Student: The target is an SsgA family regulator of sporulation and cell division from Streptomyces. Its site is mostly helical, with hydrophobic side chains beside charged ones.

Target sequence: MALTTVERELVCQLVLEDGRSVAVPTRLVYRTDDPYAVRVAFHTDSDTPVEWCFARDLLIEGVFQPTGQGDVRIWPGKTPRTMGFVYLLLAVPGEHALLQVPALALSAWTERTLRVVPAGSESSPSGD

Starting minibinder: MIEELKYAFENGTDNEFEEVYLEIFYISFQELLSEVSKEKGRELSGKEIERLRKKQQEKFNKVLDKLLELRKEYIEKGIIPKN

Tutor: The binder meets that site with its second and third helices. None of these binders has been made or assayed, so every structure and binding effect is a prediction.

Student: What does E19K do? Binder Glu19 forms salt bridges with target Arg8 and Arg112.

Tutor: It is predicted to impair binding severely, leaving no reliable bound model. Lysine probably repels the arginines that glutamate attracts.

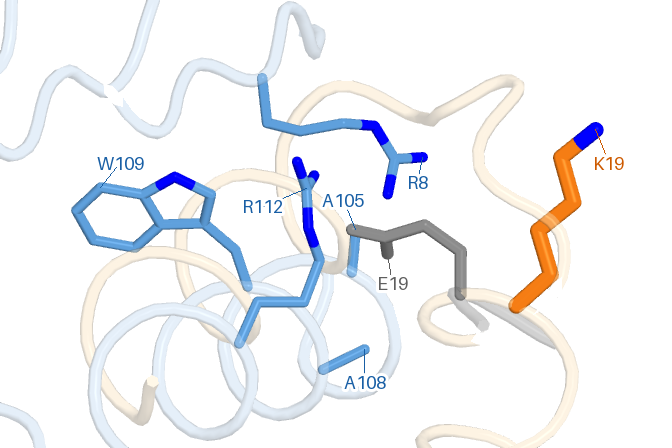
E19K overlaid on the earlier pose near target Arg8 and Arg112, with the old side chain gray, the new orange and target residues blue. In every panel, a dashed line is a polar contact in that particular model; the text counts only contacts that most of the models share.

Student: And E50Q? Binder Glu50 only grazes target Ile60.

Tutor: This mutation is predicted to improve binding, and the design becomes the running best. Gln50 lightly contacts target Ile60 and Glu61, so removing the charge may ease repulsion from Glu61.

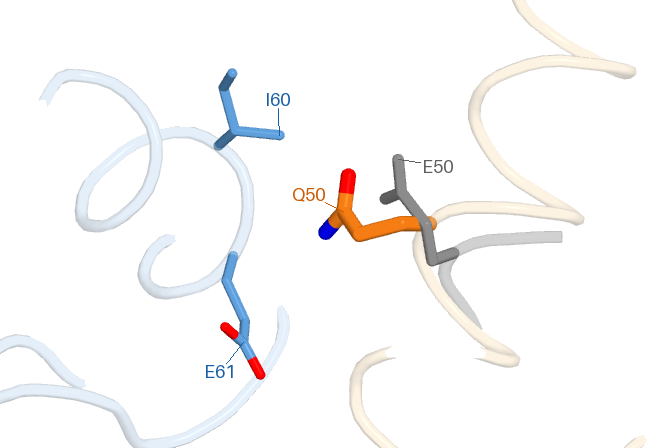
E50Q beside target Ile60 and Glu61.

Student: With Gln50 carried forward, what about G46S+R53W? Binder Gly46 brushes target Glu61 and Gln65, while Arg53 lies against target Ile60 and Phe64 and pairs with Glu111.

Tutor: Together they are predicted to impair binding greatly, and the binder cannot be placed with confidence. Losing the salt bridge could explain it, though neither mutation is isolated.

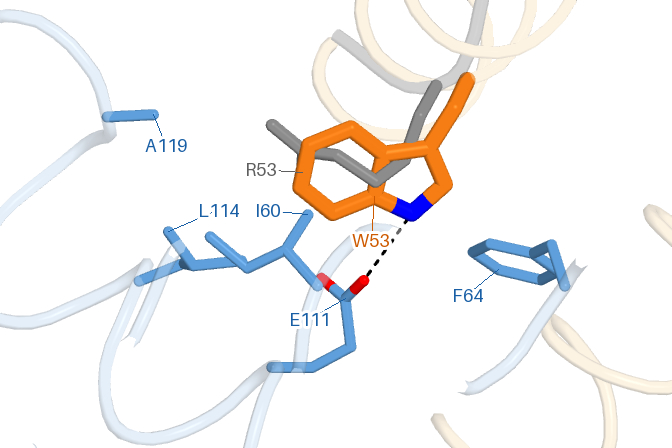
R53W near target Ile60, Phe64 and Glu111.

Student: How does E23K+F25R fare? Binder Glu23 rests on target Leu104, and Phe25 on target Glu111.

Tutor: Predicted binding is about unchanged, so the running best stays. Both contacts persist, with Arg25 adding a salt bridge to target Glu111 and Lys23 sitting near the positive target Arg8. Attraction and repulsion may cancel.

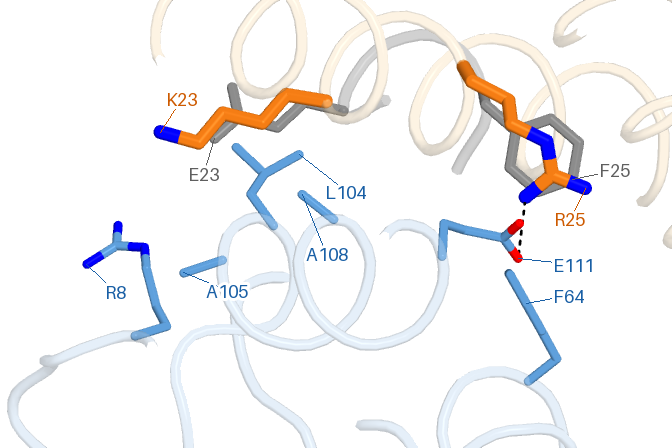
E23K+F25R with target Arg8, Leu104 and Glu111.

Student: What if R53F alone replaces the arginine touching target Ile60, Phe64 and Glu111?

Tutor: That is predicted to impair binding sharply. The ring touches all three, plus target Leu114, but forms no salt bridge. Extra hydrophobic contact apparently cannot replace a charged partner for Glu111.

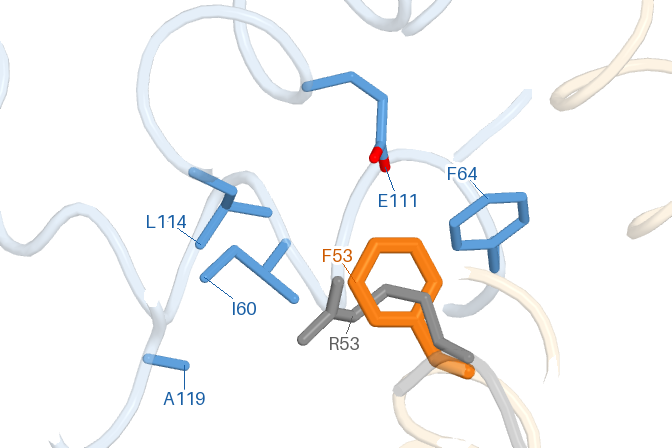
R53F among target Ile60, Phe64, Glu111 and Leu114.

Student: And N15F+R53P? It changes that same arginine and binder Asn15, whose backbone hydrogen-bonds to target Arg112.

Tutor: The pair is predicted to impair binding severely, with no dependable complex. Proline removes the charge and may distort the third helix, although Phe15 could contribute.

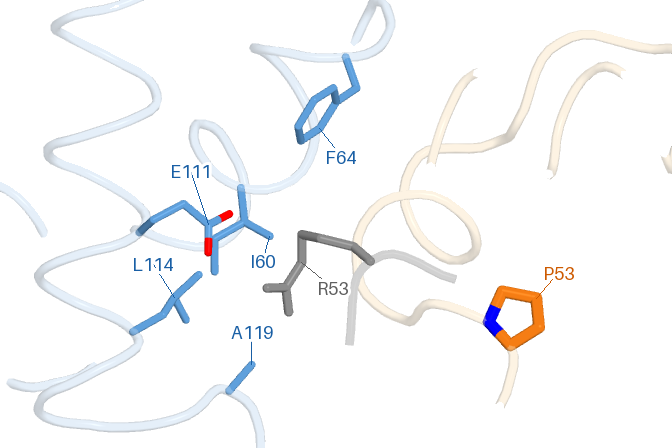
R53P overlaid on the earlier pose near target Ile60, Phe64 and Glu111.

Student: What about Q50D, where binder Gln50 skims target Ile60 and Glu61?

Tutor: It is predicted to impair binding. Asp50 holds no steady contact, and binder Glu18 and Tyr26 lose polar links to target Arg112 and Val63, respectively. Both acids trail glutamine here, suggesting that negative charge is unwelcome near target Glu61.

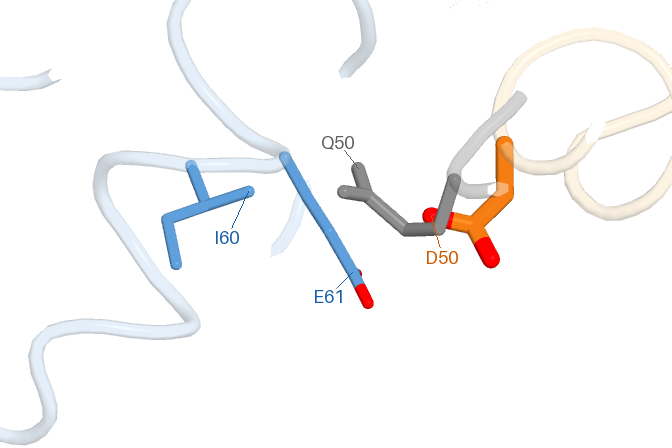
Q50D beside target Ile60 and Glu61.

Student: Binder Glu18 pairs with target Arg112 and Arg115. What happens with E18P?

Tutor: Proline here is predicted to impair binding greatly, and no convincing pose emerges. It cannot form those salt bridges and may also disturb the second helix.

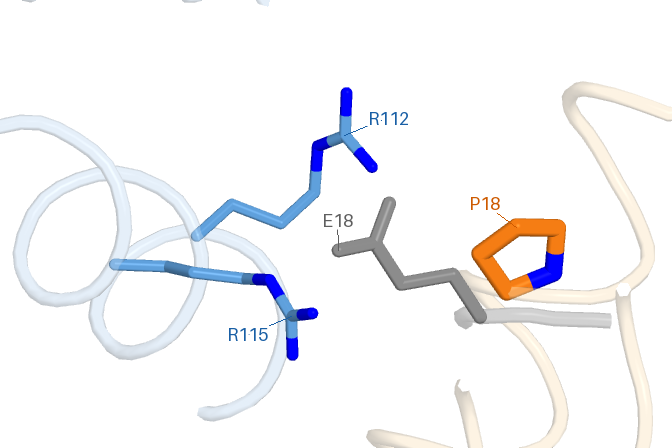
E18P with target Arg112 and Arg115.

Student: And L22D+F29L? Binder Leu22 nestles against target Ala108, Glu111 and Arg112, and Phe29 against target Phe64.

Tutor: These mutations are predicted to impair binding. Leu29 still meets Phe64. Asp22 keeps Ala108 and pairs with target Arg115, which loses its bridge to binder Asp65. The new charge may not repay leucine's lost packing.

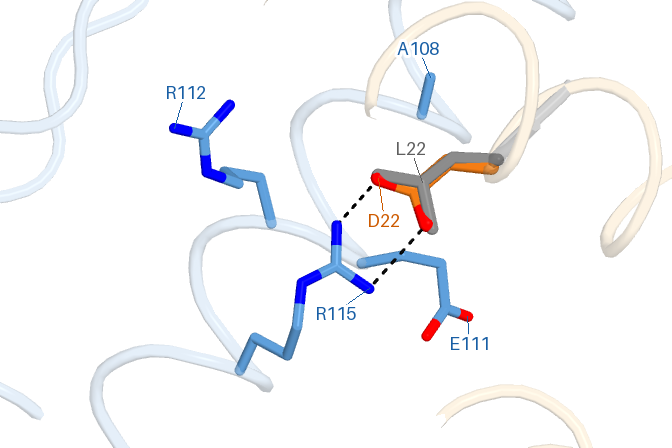
L22D among target Ala108, Glu111, Arg112 and Arg115.

Student: What does Y21H do? Binder Tyr21 has no lasting target contact.

Tutor: It is predicted to leave binding much the same and is not kept. His21 makes no steady contact either, which probably explains why.

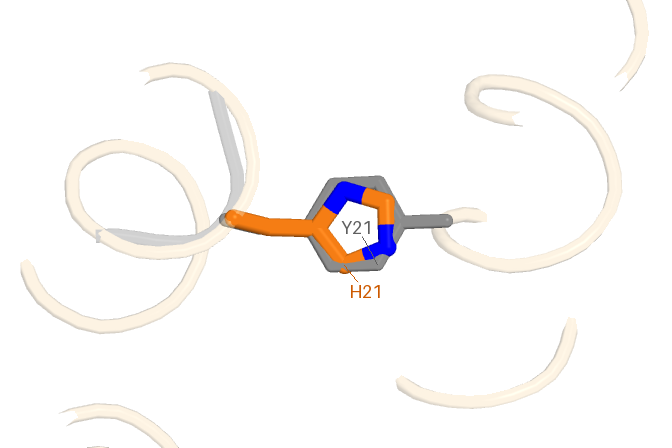
Y21H, with no target residue near enough to draw.

Student: How about N61E? Binder Asn61 touches target Arg115 and hydrogen-bonds to it.

Tutor: The mutation is predicted to impair binding, even though the glutamate forms a salt bridge with Arg115. Binder Gln57 loses its hydrogen bond to target Glu111, but the contacts offer no clear explanation.

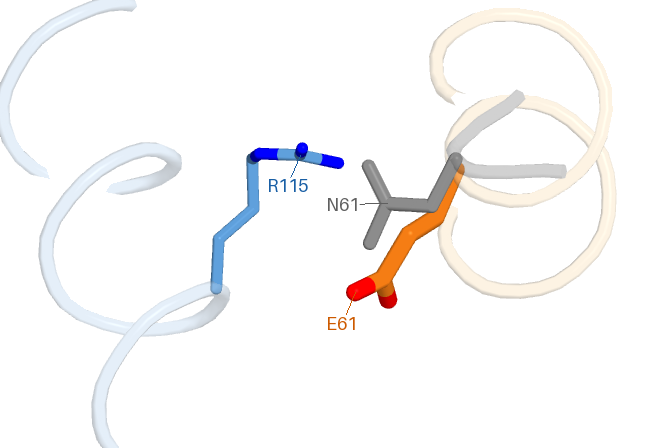
N61E beside target Arg115.

Student: And R53I+L64Y? Binder Arg53 meets target Ile60, Phe64 and Glu111, while Leu64 leans on target Arg115.

Tutor: This combination is predicted to impair binding heavily. Tyr64 still meets Arg115, and Ile53 keeps Ile60 and Phe64. The missing bridge to Glu111 is again a likely cause, though tyrosine's share is unknown.

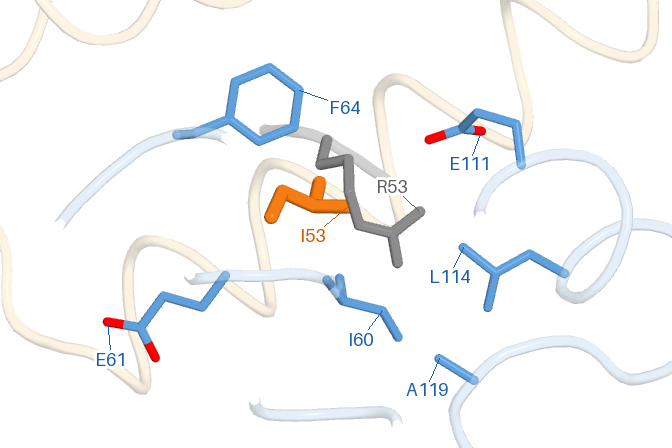
R53I near target Ile60, Phe64 and Glu111.

Student: What of Y26L+R53I? Besides that arginine, it replaces binder Tyr26, which contacts target Val63, Phe64, Ala103, Leu104 and Ser107 and hydrogen-bonds to Val63's backbone.

Tutor: It is predicted to impair binding severely, leaving the binder's placement uncertain. Leucine lacks tyrosine's broad ring and hydroxyl, which may compound the loss of Arg53.

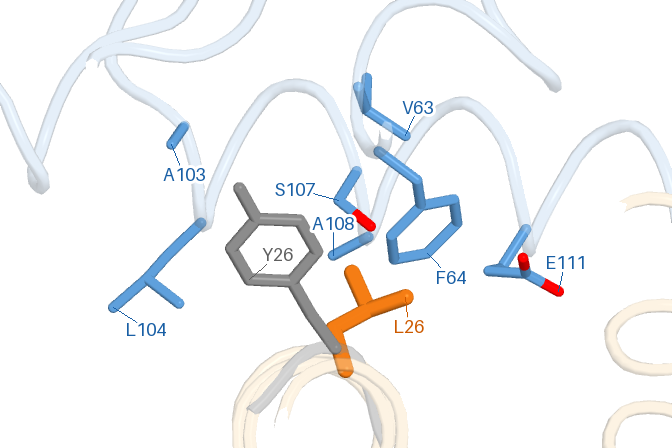
Y26L overlaid on the earlier pose near target Val63, Phe64 and Leu104.

Student: And L22D+I49V? Binder Leu22 covers target Ala108, Glu111 and Arg112, and Ile49 touches target Gln65.

Tutor: The two are predicted to impair binding. Val49 retains Gln65, while Asp22 contacts Ala108 and Glu111 and bridges to target Arg115. Binder Glu18 and Asp65 lose bridges to target Arg112 and Arg115, respectively. Both Asp22 designs suggest that leucine suits this spot better, though neither isolates it.

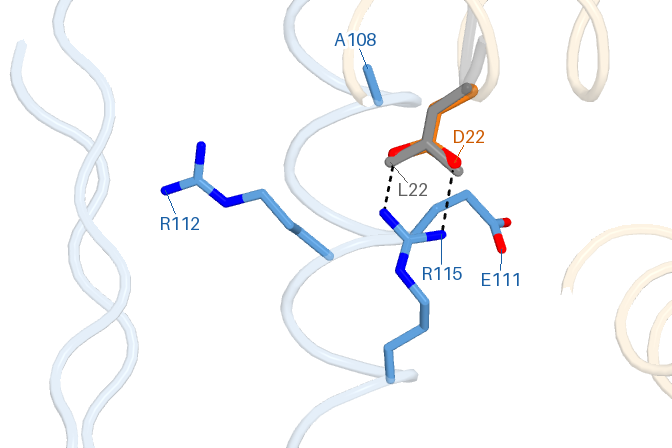
L22D with target Ala108, Glu111, Arg112 and Arg115.

Student: What about S28V+Q57A? Binder Ser28 has no steady target contact, and Gln57 hydrogen-bonds to target Glu111.

Tutor: The pair is predicted to improve binding greatly, giving a new running best. Val28 makes no steady contact, and Ala57 only grazes Glu111. Elsewhere, binder Glu19 gains packing and Glu23 a salt bridge with target Arg8, and Ile49 reaches target Phe64, while some contacts go, including binder Tyr26's hydrogen bond. Alanine may stabilize the helix or let the binder settle differently, but neither mutation can take sole credit.

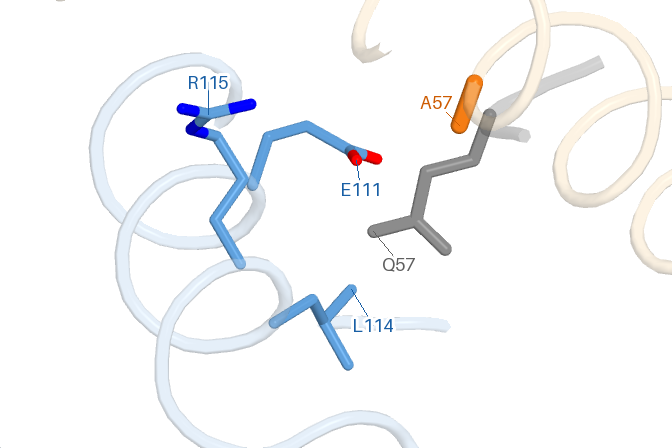
Q57A near target Glu111, Leu114 and Arg115.

Student: On that design, what does L64D do? Binder Leu64 lies against target Arg115.

Tutor: It is predicted to impair binding sharply. Asp64 bridges to Arg115, but binder Asn61 loses its hydrogen bond there, and the new contacts with target Arg8 disappear. With binder Glu18 and Asp65 already offering charge, Arg115 probably benefits more from nonpolar cover.

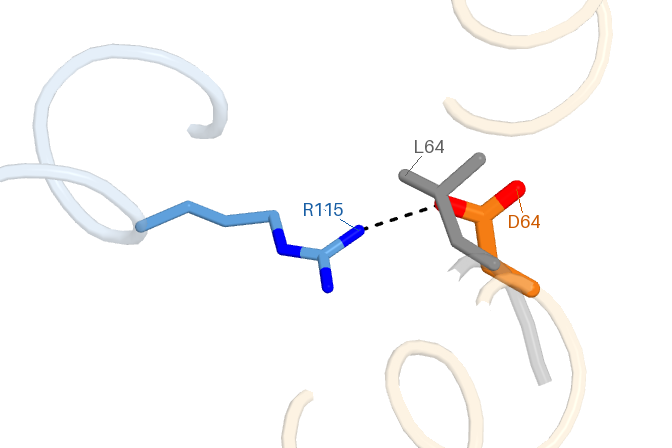
L64D beside target Arg115.

Student: Which design comes out best overall?

Tutor: The one carrying E50Q+S28V+Q57A, mutations that together are predicted to improve binding greatly over the start, with a confidently modelled interface.

Its sequence: MIEELKYAFENGTDNEFEEVYLEIFYIVFQELLSEVSKEKGRELSGKEIQRLRKKQAEKFNKVLDKLLELRKEYIEKGIIPKN

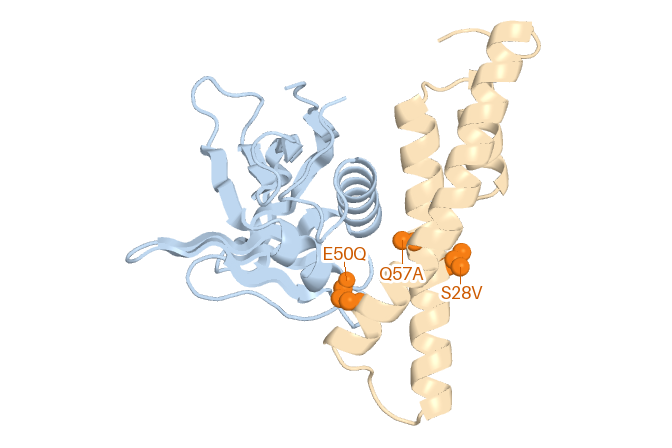
The final complex, with the target pale blue, the binder pale orange and the side chains changed by E50Q+S28V+Q57A as orange spheres.

Student: So what does this target want from a binder?

Tutor: The predictions favor hydrophobic packing flanked by matched charges. Binder Tyr26, Ile27, Phe29 and Ile49 cover the patch around target Phe64 and Leu104. Position 53 appears to need a positive side chain for target Glu111, while acids at 18 and 19 engage target Arg8, Arg112 and Arg115. The predictions also favor binder leucines at 22 and 64, neutral amides at 50 and 61, and Val28 together with Ala57.

They argue against reversing the charge at 19, replacing Arg53, or putting proline in the contacting helices. Extra acids around target Arg115 are also best avoided, since designs with one at binder position 22, 61 or 64 gain a salt bridge yet are predicted to bind less well.